Interviewer: What surface of the target does this binder cover?

Designer: An exposed strand, the helix beside it and nearby loops on peroxisomal trans-2-enoyl-CoA reductase from Thermomonosporaceae. The 89-residue minibinder pairs its second strand with that target strand. All structures and binding outcomes here are computed, not measured.

Interviewer: The target sequence is: MTDFSFRRGTAMVIGGGDPAVQAIASRFVQLGSMVTVLGELPPCPAGIPDITPELHTCVLVLRPGTPHPRAVAELVSATLPRLRRTRGSAVVVTSAVRDRERDLELDDLVRSVAAAERTHGVRVNRVTVGSLSDELPVEDESPWPPLYGTVDDVAEAVCFLASDRAGFISGQHLGVDGGLGLSHAS

The starting binder, our first parent sequence, is: MRYFLFLLRDEEHPEDPDYYDPALMQVLDAPIEFPKSAKVFLEGVRNSNPDNRVKEISEEDFKELARLYKEGKEEELRKLGLEVMNREQ

The first mutant has Leu24 to Ile, Ala30 to Leu and Tyr69 to Asn. Leu24 pairs with target Val35, Ala30 grazes target Gly39, and Tyr69, in the second helix, hydrogen-bonds to the target backbone at Arg8, Gly9, Gly32 and Met34. Is it stronger or weaker?

Designer: Neither, it is predicted to be about on par, so the parent sequence stays. Ile24 keeps the pairing and Leu30 rests on target Gly39. Asn69 holds only target Arg8, so tyrosine's wider network seems dispensable in this combination.

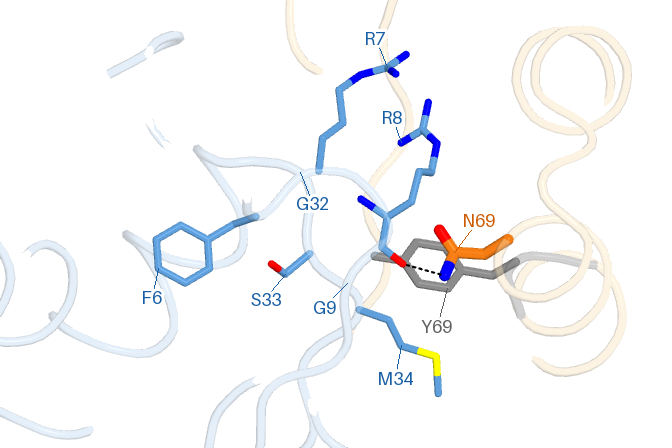
Tyr69 to Asn near target Arg8, Gly9, Gly32 and Met34, with the old side chain gray, the new one orange and target residues blue. Here and below, any dashes link polar atoms that lie close in one sampled model; the discussion ignores those that don't recur across predictions.

Interviewer: Take Phe6 to Ile, Leu8 to Ile, Phe62 to Leu and Lys70 to Arg. In the first strand, Phe6 and Leu8 touch target Val29 and Gln30 respectively, while helical Phe62 and Lys70 meet target Ile51. Does this damage the interface?

Designer: Yes, binding likely suffers badly. No reliable bound arrangement emerges, so there are no contacts to explain why.

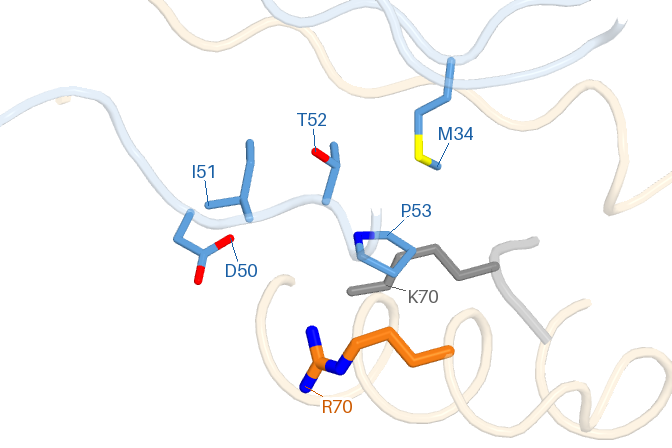
Lys70 to Arg near target Met34 and Ile51.

Interviewer: Choose beneficial, detrimental or neutral for Met25 to Val, Val45 to Tyr and Tyr69 to Arg. Met25 lies against target Val29, Val35 and Val37, loop residue Val45 against target Ser26 and Gln30, and Tyr69 against target Arg8 and Met34.

Designer: Strongly detrimental, by prediction. Tyr45 keeps its partners, but Val25 reaches only target Val35, and Arg69 sits near target Arg7. Lost hydrophobic packing and repulsion between positive charges may both contribute.

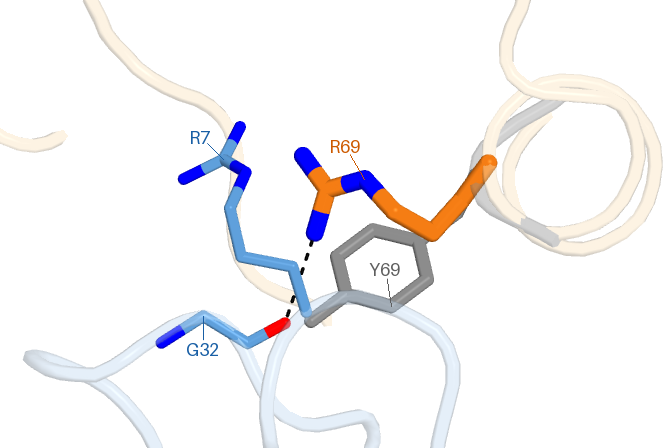
Tyr69 to Arg near target Arg7 and Gly32, with the old binder overlaid on the new pose.

Interviewer: Next come Gln26 to Ser, Val27 to Leu, Val45 to Asn and Gly72 to Asp. On the target, Gln26 touches Thr36, Pro49 and Ile51, Val27 meets Val37, Val45 meets Ser26 and Gln30, and Gly72 skims Arg8. Stronger or weaker?

Designer: Neither in the model, and nothing is kept. Ser26 preserves the strand's hydrogen bonds but loses packing, Leu27 still meets target Val37, and Asn45 retains target Gln30. A salt bridge from Asp72 to target Arg8 may offset the losses.

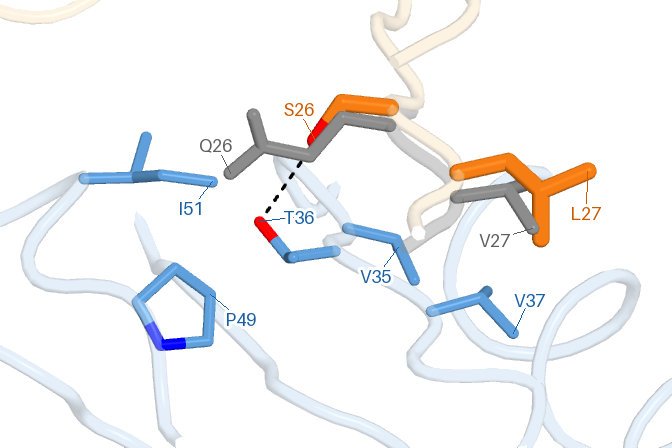
Gln26 to Ser and Val27 to Leu beside target Val35, Thr36 and Val37.

Interviewer: Phe41, in the first helix, covers target Gln22, Ala25 and Ser26, while Ser48 and Gly72 brush target Gln30 and Arg8. Do Phe41 to Tyr, Ser48 to Tyr and Gly72 to Glu harm the interface?

Designer: No, binding likely holds, though the parent sequence stays. Tyr41 keeps only target Gln22, Tyr48 gains packing against target Arg27 and Gln30, and Glu72 hardly reaches target Arg8. Gain and loss plausibly cancel.

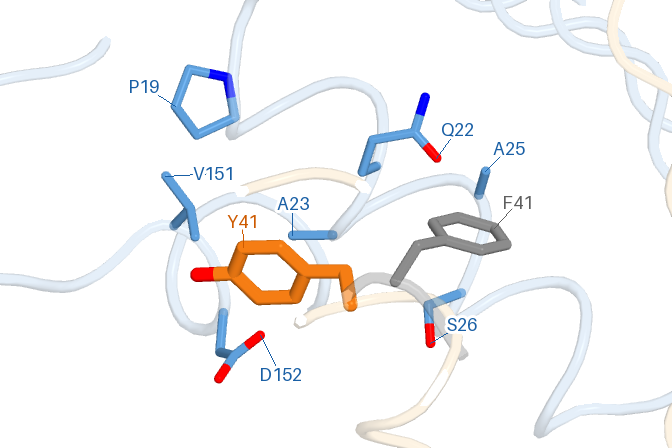
Phe41 to Tyr near target Gln22, Ala25 and Ser26.

Interviewer: Which label fits Leu8 to Thr, Leu28 to Val, Phe41 to Met and Tyr69 to Gln? Leu28 pairs with target Val37 and Gly39, Leu8 and Phe41 lean on the target helix, and Tyr69 has its backbone network.

Designer: Detrimental, as modelled. Val28 loses target Gly39 and Pro49, Thr8 scarcely reaches target Gln30, and Gln69 hydrogen-bonds only to target Gly32. Met41 stays on the helix. The cost may be spread over several positions.

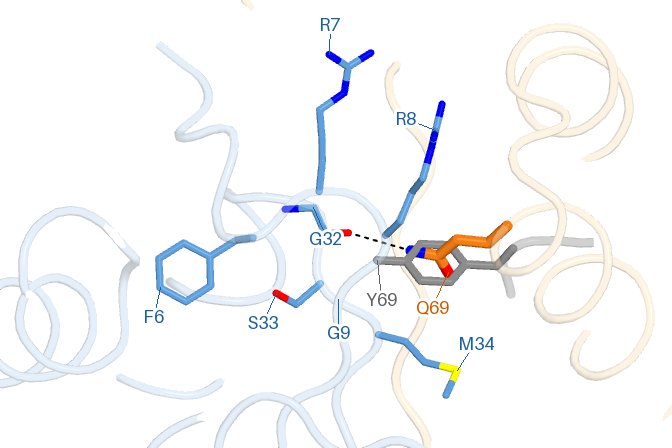
Tyr69 to Gln near target Arg8, Gly32 and Met34.

Interviewer: Consider Gln26 to Trp, Asp29 to Asn, Tyr69 to Asp and Glu74 to Gln. Gln26 bonds to the target strand, Asp29 grazes target Gly39, and Tyr69 and Glu74 hold target Arg8, the latter by a salt bridge. Stronger or weaker?

Designer: Far weaker in the prediction, with no dependable placement of the binder. A bulky tryptophan might disturb the strand pairing, but no contacts are available to support that.

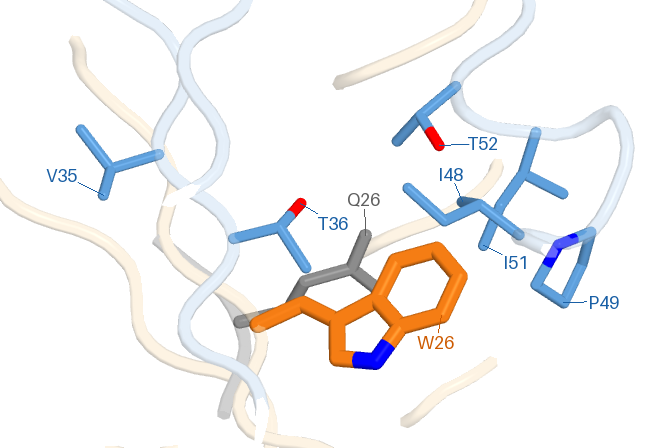
Gln26 to Trp near target Thr36, Pro49 and Ile51.

Interviewer: Do Asp21 to Glu, Asp29 to Asn, Glu43 to Lys and Val45 to Phe damage the interface? Asp21 and Glu43 have no lasting contact, Asp29 skims target Gly39, and Val45 touches target Ser26 and Gln30.

Designer: No, they likely benefit binding, and this mutant becomes the parent sequence. Glu21 forms a salt bridge with target Arg7, and Phe45 spreads over target Arg27, Gln30 and Asp152. Asn29 makes only glancing contact and Lys43 nothing steady. Longer reach at 21 and 45 probably helps, though neither mutation is isolated.

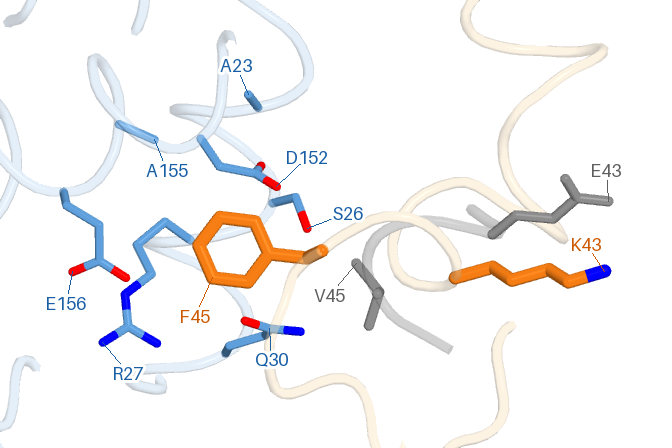
Val45 to Phe and Glu43 to Lys, with target Arg27, Gln30 and Asp152 drawn and the old binder overlaid on the new pose.

Interviewer: Choose a label for Ala23 to Val, Ser37 to Asp and Glu74 to Asp. Ala23 touches target Val29, Ser37 brushes target Gln22, and Glu74 pairs with target Arg8.

Designer: Beneficial, by prediction, and all three carry forward. Val23 adds target Gly32, Asp74 keeps the salt bridge, and Asp37 has no stable partner. Elsewhere, Asn29 settles against target Glu40, while Lys70 leaves target Met34. Valine may fill the space better, but the gain belongs to the set.

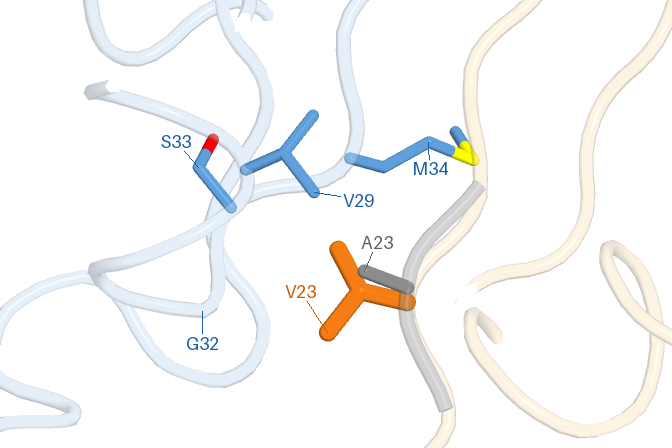
Ala23 to Val near target Val29 and Gly32.

Interviewer: Now Glu11 to Thr, Pro35 to Leu, Arg46 to Leu and Tyr69 to Gln. In this parent sequence, Glu11 bonds to target Thr2, Pro35 touches target Gln22, Arg46 forms a salt bridge with target Glu156, and Tyr69 holds target Arg8, Gly9 and Met34. Stronger or weaker?

Designer: Weaker, as computed. Thr11, Leu35 and Leu46 make no lasting contact, and Gln69 only grazes tyrosine's partners. Losing polar anchors around the rim is a likely cause.

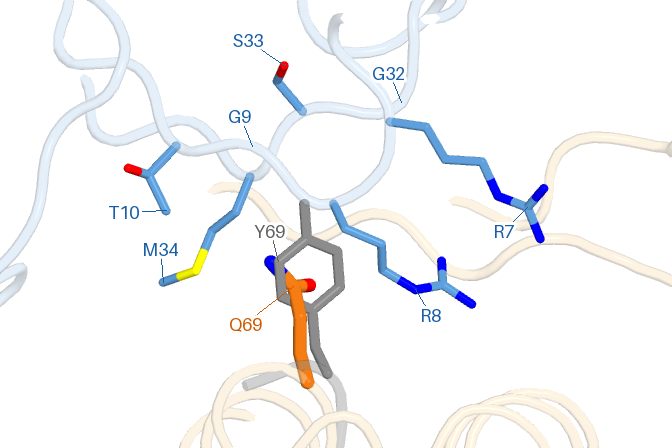
Tyr69 to Gln near target Arg8, Gly9 and Met34.

Interviewer: Would Leu24 to Phe, Pro31 to Gln and Phe45 to His hurt? Leu24 lies on target Met34, Pro31 skims target Gly17 and Gly39, and Phe45 now covers target Ser26, Val29 and Gln30.

Designer: Yes, binding likely suffers. Phe24 keeps its contacts and Gln31 has no steady ones. His45 turns to target Asp152 and Glu156, hydrogen-bonding to the latter, while Arg46 loses its salt bridge. The new bond apparently fails to repay those losses.

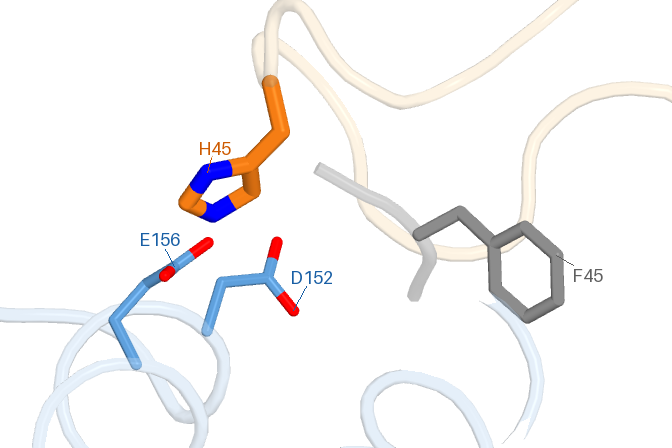
Phe45 to His near target Asp152 and Glu156, with the old binder overlaid on the new pose.

Interviewer: Leu8 touches target Phe4 and Gln30, and Tyr69 and Asp74 both engage target Arg8. How would you label Leu8 to Ser, Tyr69 to Ala and Asp74 to Val?

Designer: Detrimental, with a large predicted loss. The binder shifts, Ser8 and Val74 disengage, and Ala69 merely brushes target Phe6. Releasing target Arg8 from both partners probably contributes.

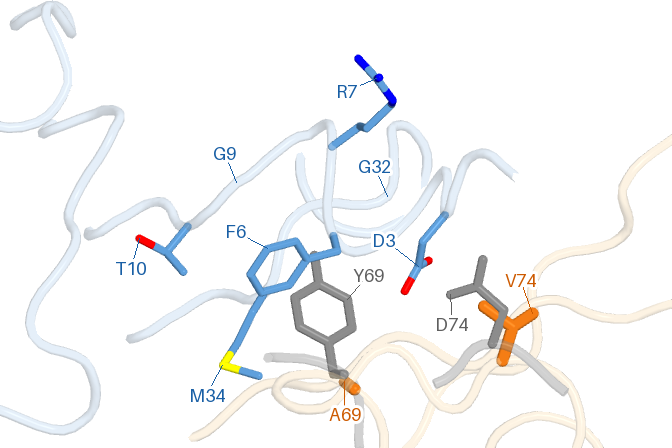
Tyr69 to Ala and Asp74 to Val, with target Phe6, Arg7 and Met34.

Interviewer: Take Glu21 to Asp, Met25 to Ile, Phe45 to Pro and Asp74 to Gln. Glu21 and Asp74 pair with target Arg7 and Arg8, Met25 sits on the target's valines, and Phe45 on its helix. Stronger or weaker?

Designer: Much weaker, the model suggests. Ile25 keeps methionine's partners, but Asp21, Pro45 and Gln74 lose theirs and the binder moves. That points toward the missing salt bridges and aromatic ring.

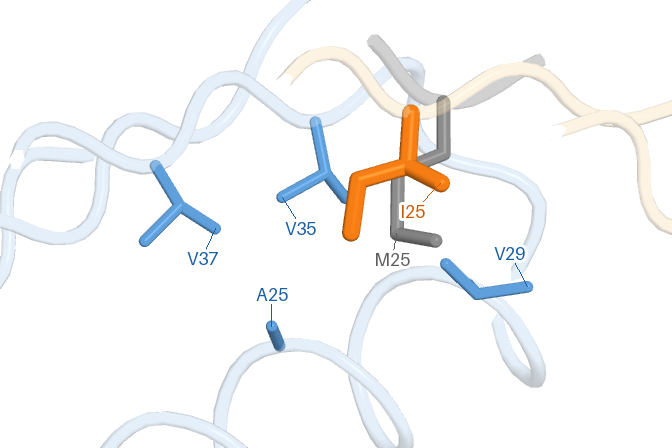
Met25 to Ile near target Val29, Val35 and Val37.

Interviewer: Do Met25 to Phe, Leu28 to Val and Asn47 to Arg damage the interface? Met25 covers those same valines, Leu28 touches target Pro49 and Ile51, and Asn47 grazes target Gln30.

Designer: Yes, binding is expected to suffer. Phe25 adds target Ala25, Val28 trades target Ile51 for Leu38, and Arg47 pairs with target Asp152. Meanwhile Val27 loses target Val37 and Arg46 loses target Glu156, so the new contacts may come at their neighbours' expense.

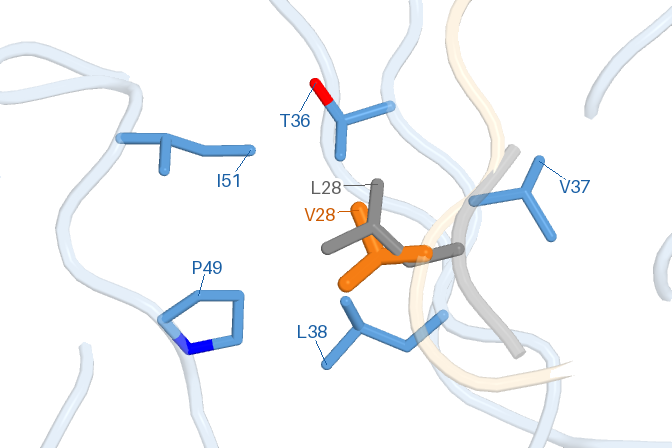
Leu28 to Val near target Leu38, Pro49 and Ile51.

Interviewer: Pick a label for Arg9 to Trp, Glu21 to Gly, Phe34 to His and Asn47 to Pro. Glu21 holds target Phe4 and Arg7, Arg9 skims target Thr2 and Phe4, and Phe34 and Asn47 brush the target helix.

Designer: Severely detrimental, as predicted. None of the new residues makes lasting contact, and the binder shifts. The lost salt bridge may matter, and flexible glycine could also loosen the binder's strand.

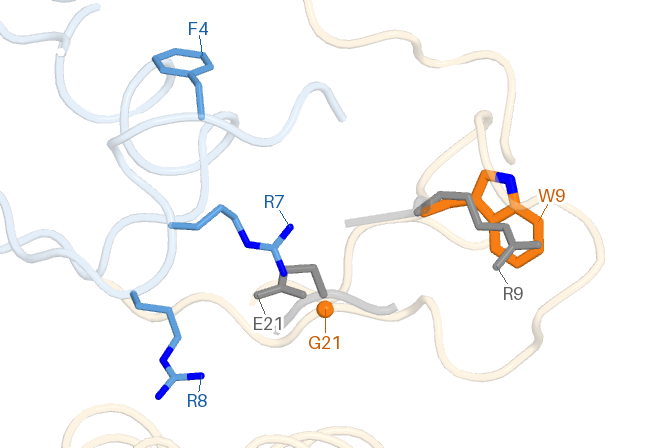
Glu21 to Gly and Arg9 to Trp, with target Phe4, Arg7 and Arg8.

Interviewer: Consider Leu8 to Lys, Val23 to Ile, Phe41 to His and Arg46 to Ala. Leu8 meets target Phe4 and Gln30, Val23 target Val29 and Gly32, Phe41 target Ser26, and Arg46 target Gln30 and Glu156. Stronger or weaker?

Designer: Weaker in the model. Ile23 adds target Met34 and Lys8 bonds to the backbone of target Gln30, but His41 and Ala46 disengage. The binder shifts and loses packing against target Phe4, which may outweigh the additions.

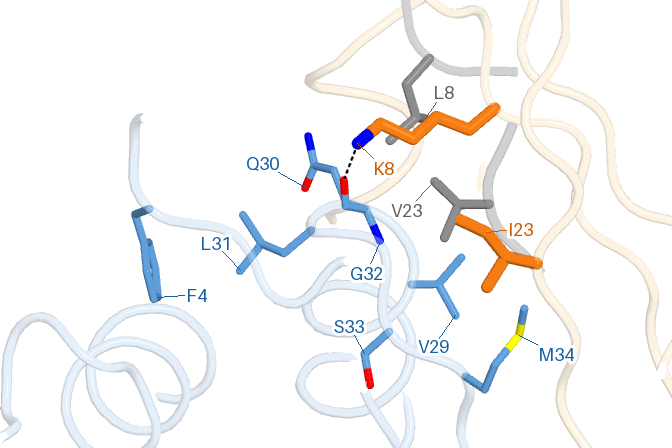
Val23 to Ile and Leu8 to Lys near target Phe4, Val29, Gln30 and Met34.

Interviewer: Which design comes out best overall?

Designer: The one carrying Asp21 to Glu, Ala23 to Val, Asp29 to Asn, Ser37 to Asp, Glu43 to Lys, Val45 to Phe and Glu74 to Asp. It is predicted to bind far better than the start, with a confidently modelled interface.

Its sequence is: MRYFLFLLRDEEHPEDPDYYEPVLMQVLNAPIEFPKDAKVFLKGFRNSNPDNRVKEISEEDFKELARLYKEGKDEELRKLGLEVMNREQ

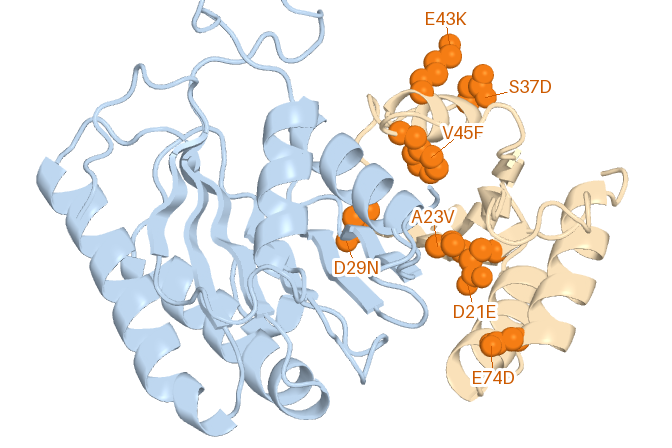
The final complex, with the target pale blue, the binder pale orange and side chains that differ from the start as orange spheres.

Interviewer: What does this target want from a binder?

Designer: The predictions favor a strand at binder positions 24 to 28, paired with the target backbone from Val35 to Gly39. Hydrophobic side chains surround target Val29, here Phe6, Val23, Met25 and Phe45, and Leu8 covers target Phe4 and Gln30. At the rim, they favor complementary charges: Glu21 for target Arg7, either acid at 74 for target Arg8, and Arg46 for target Glu156. Tyr69 supplies packing and hydrogen bonds, although asparagine is tolerated in one mutant.

They disfavor mutants that remove those salt bridges, put polar residues at 8, shorten Met25 or Leu28 to valine, or bring a positive charge near target Arg7. Because every mutation comes with others, these preferences are inferences from combinations.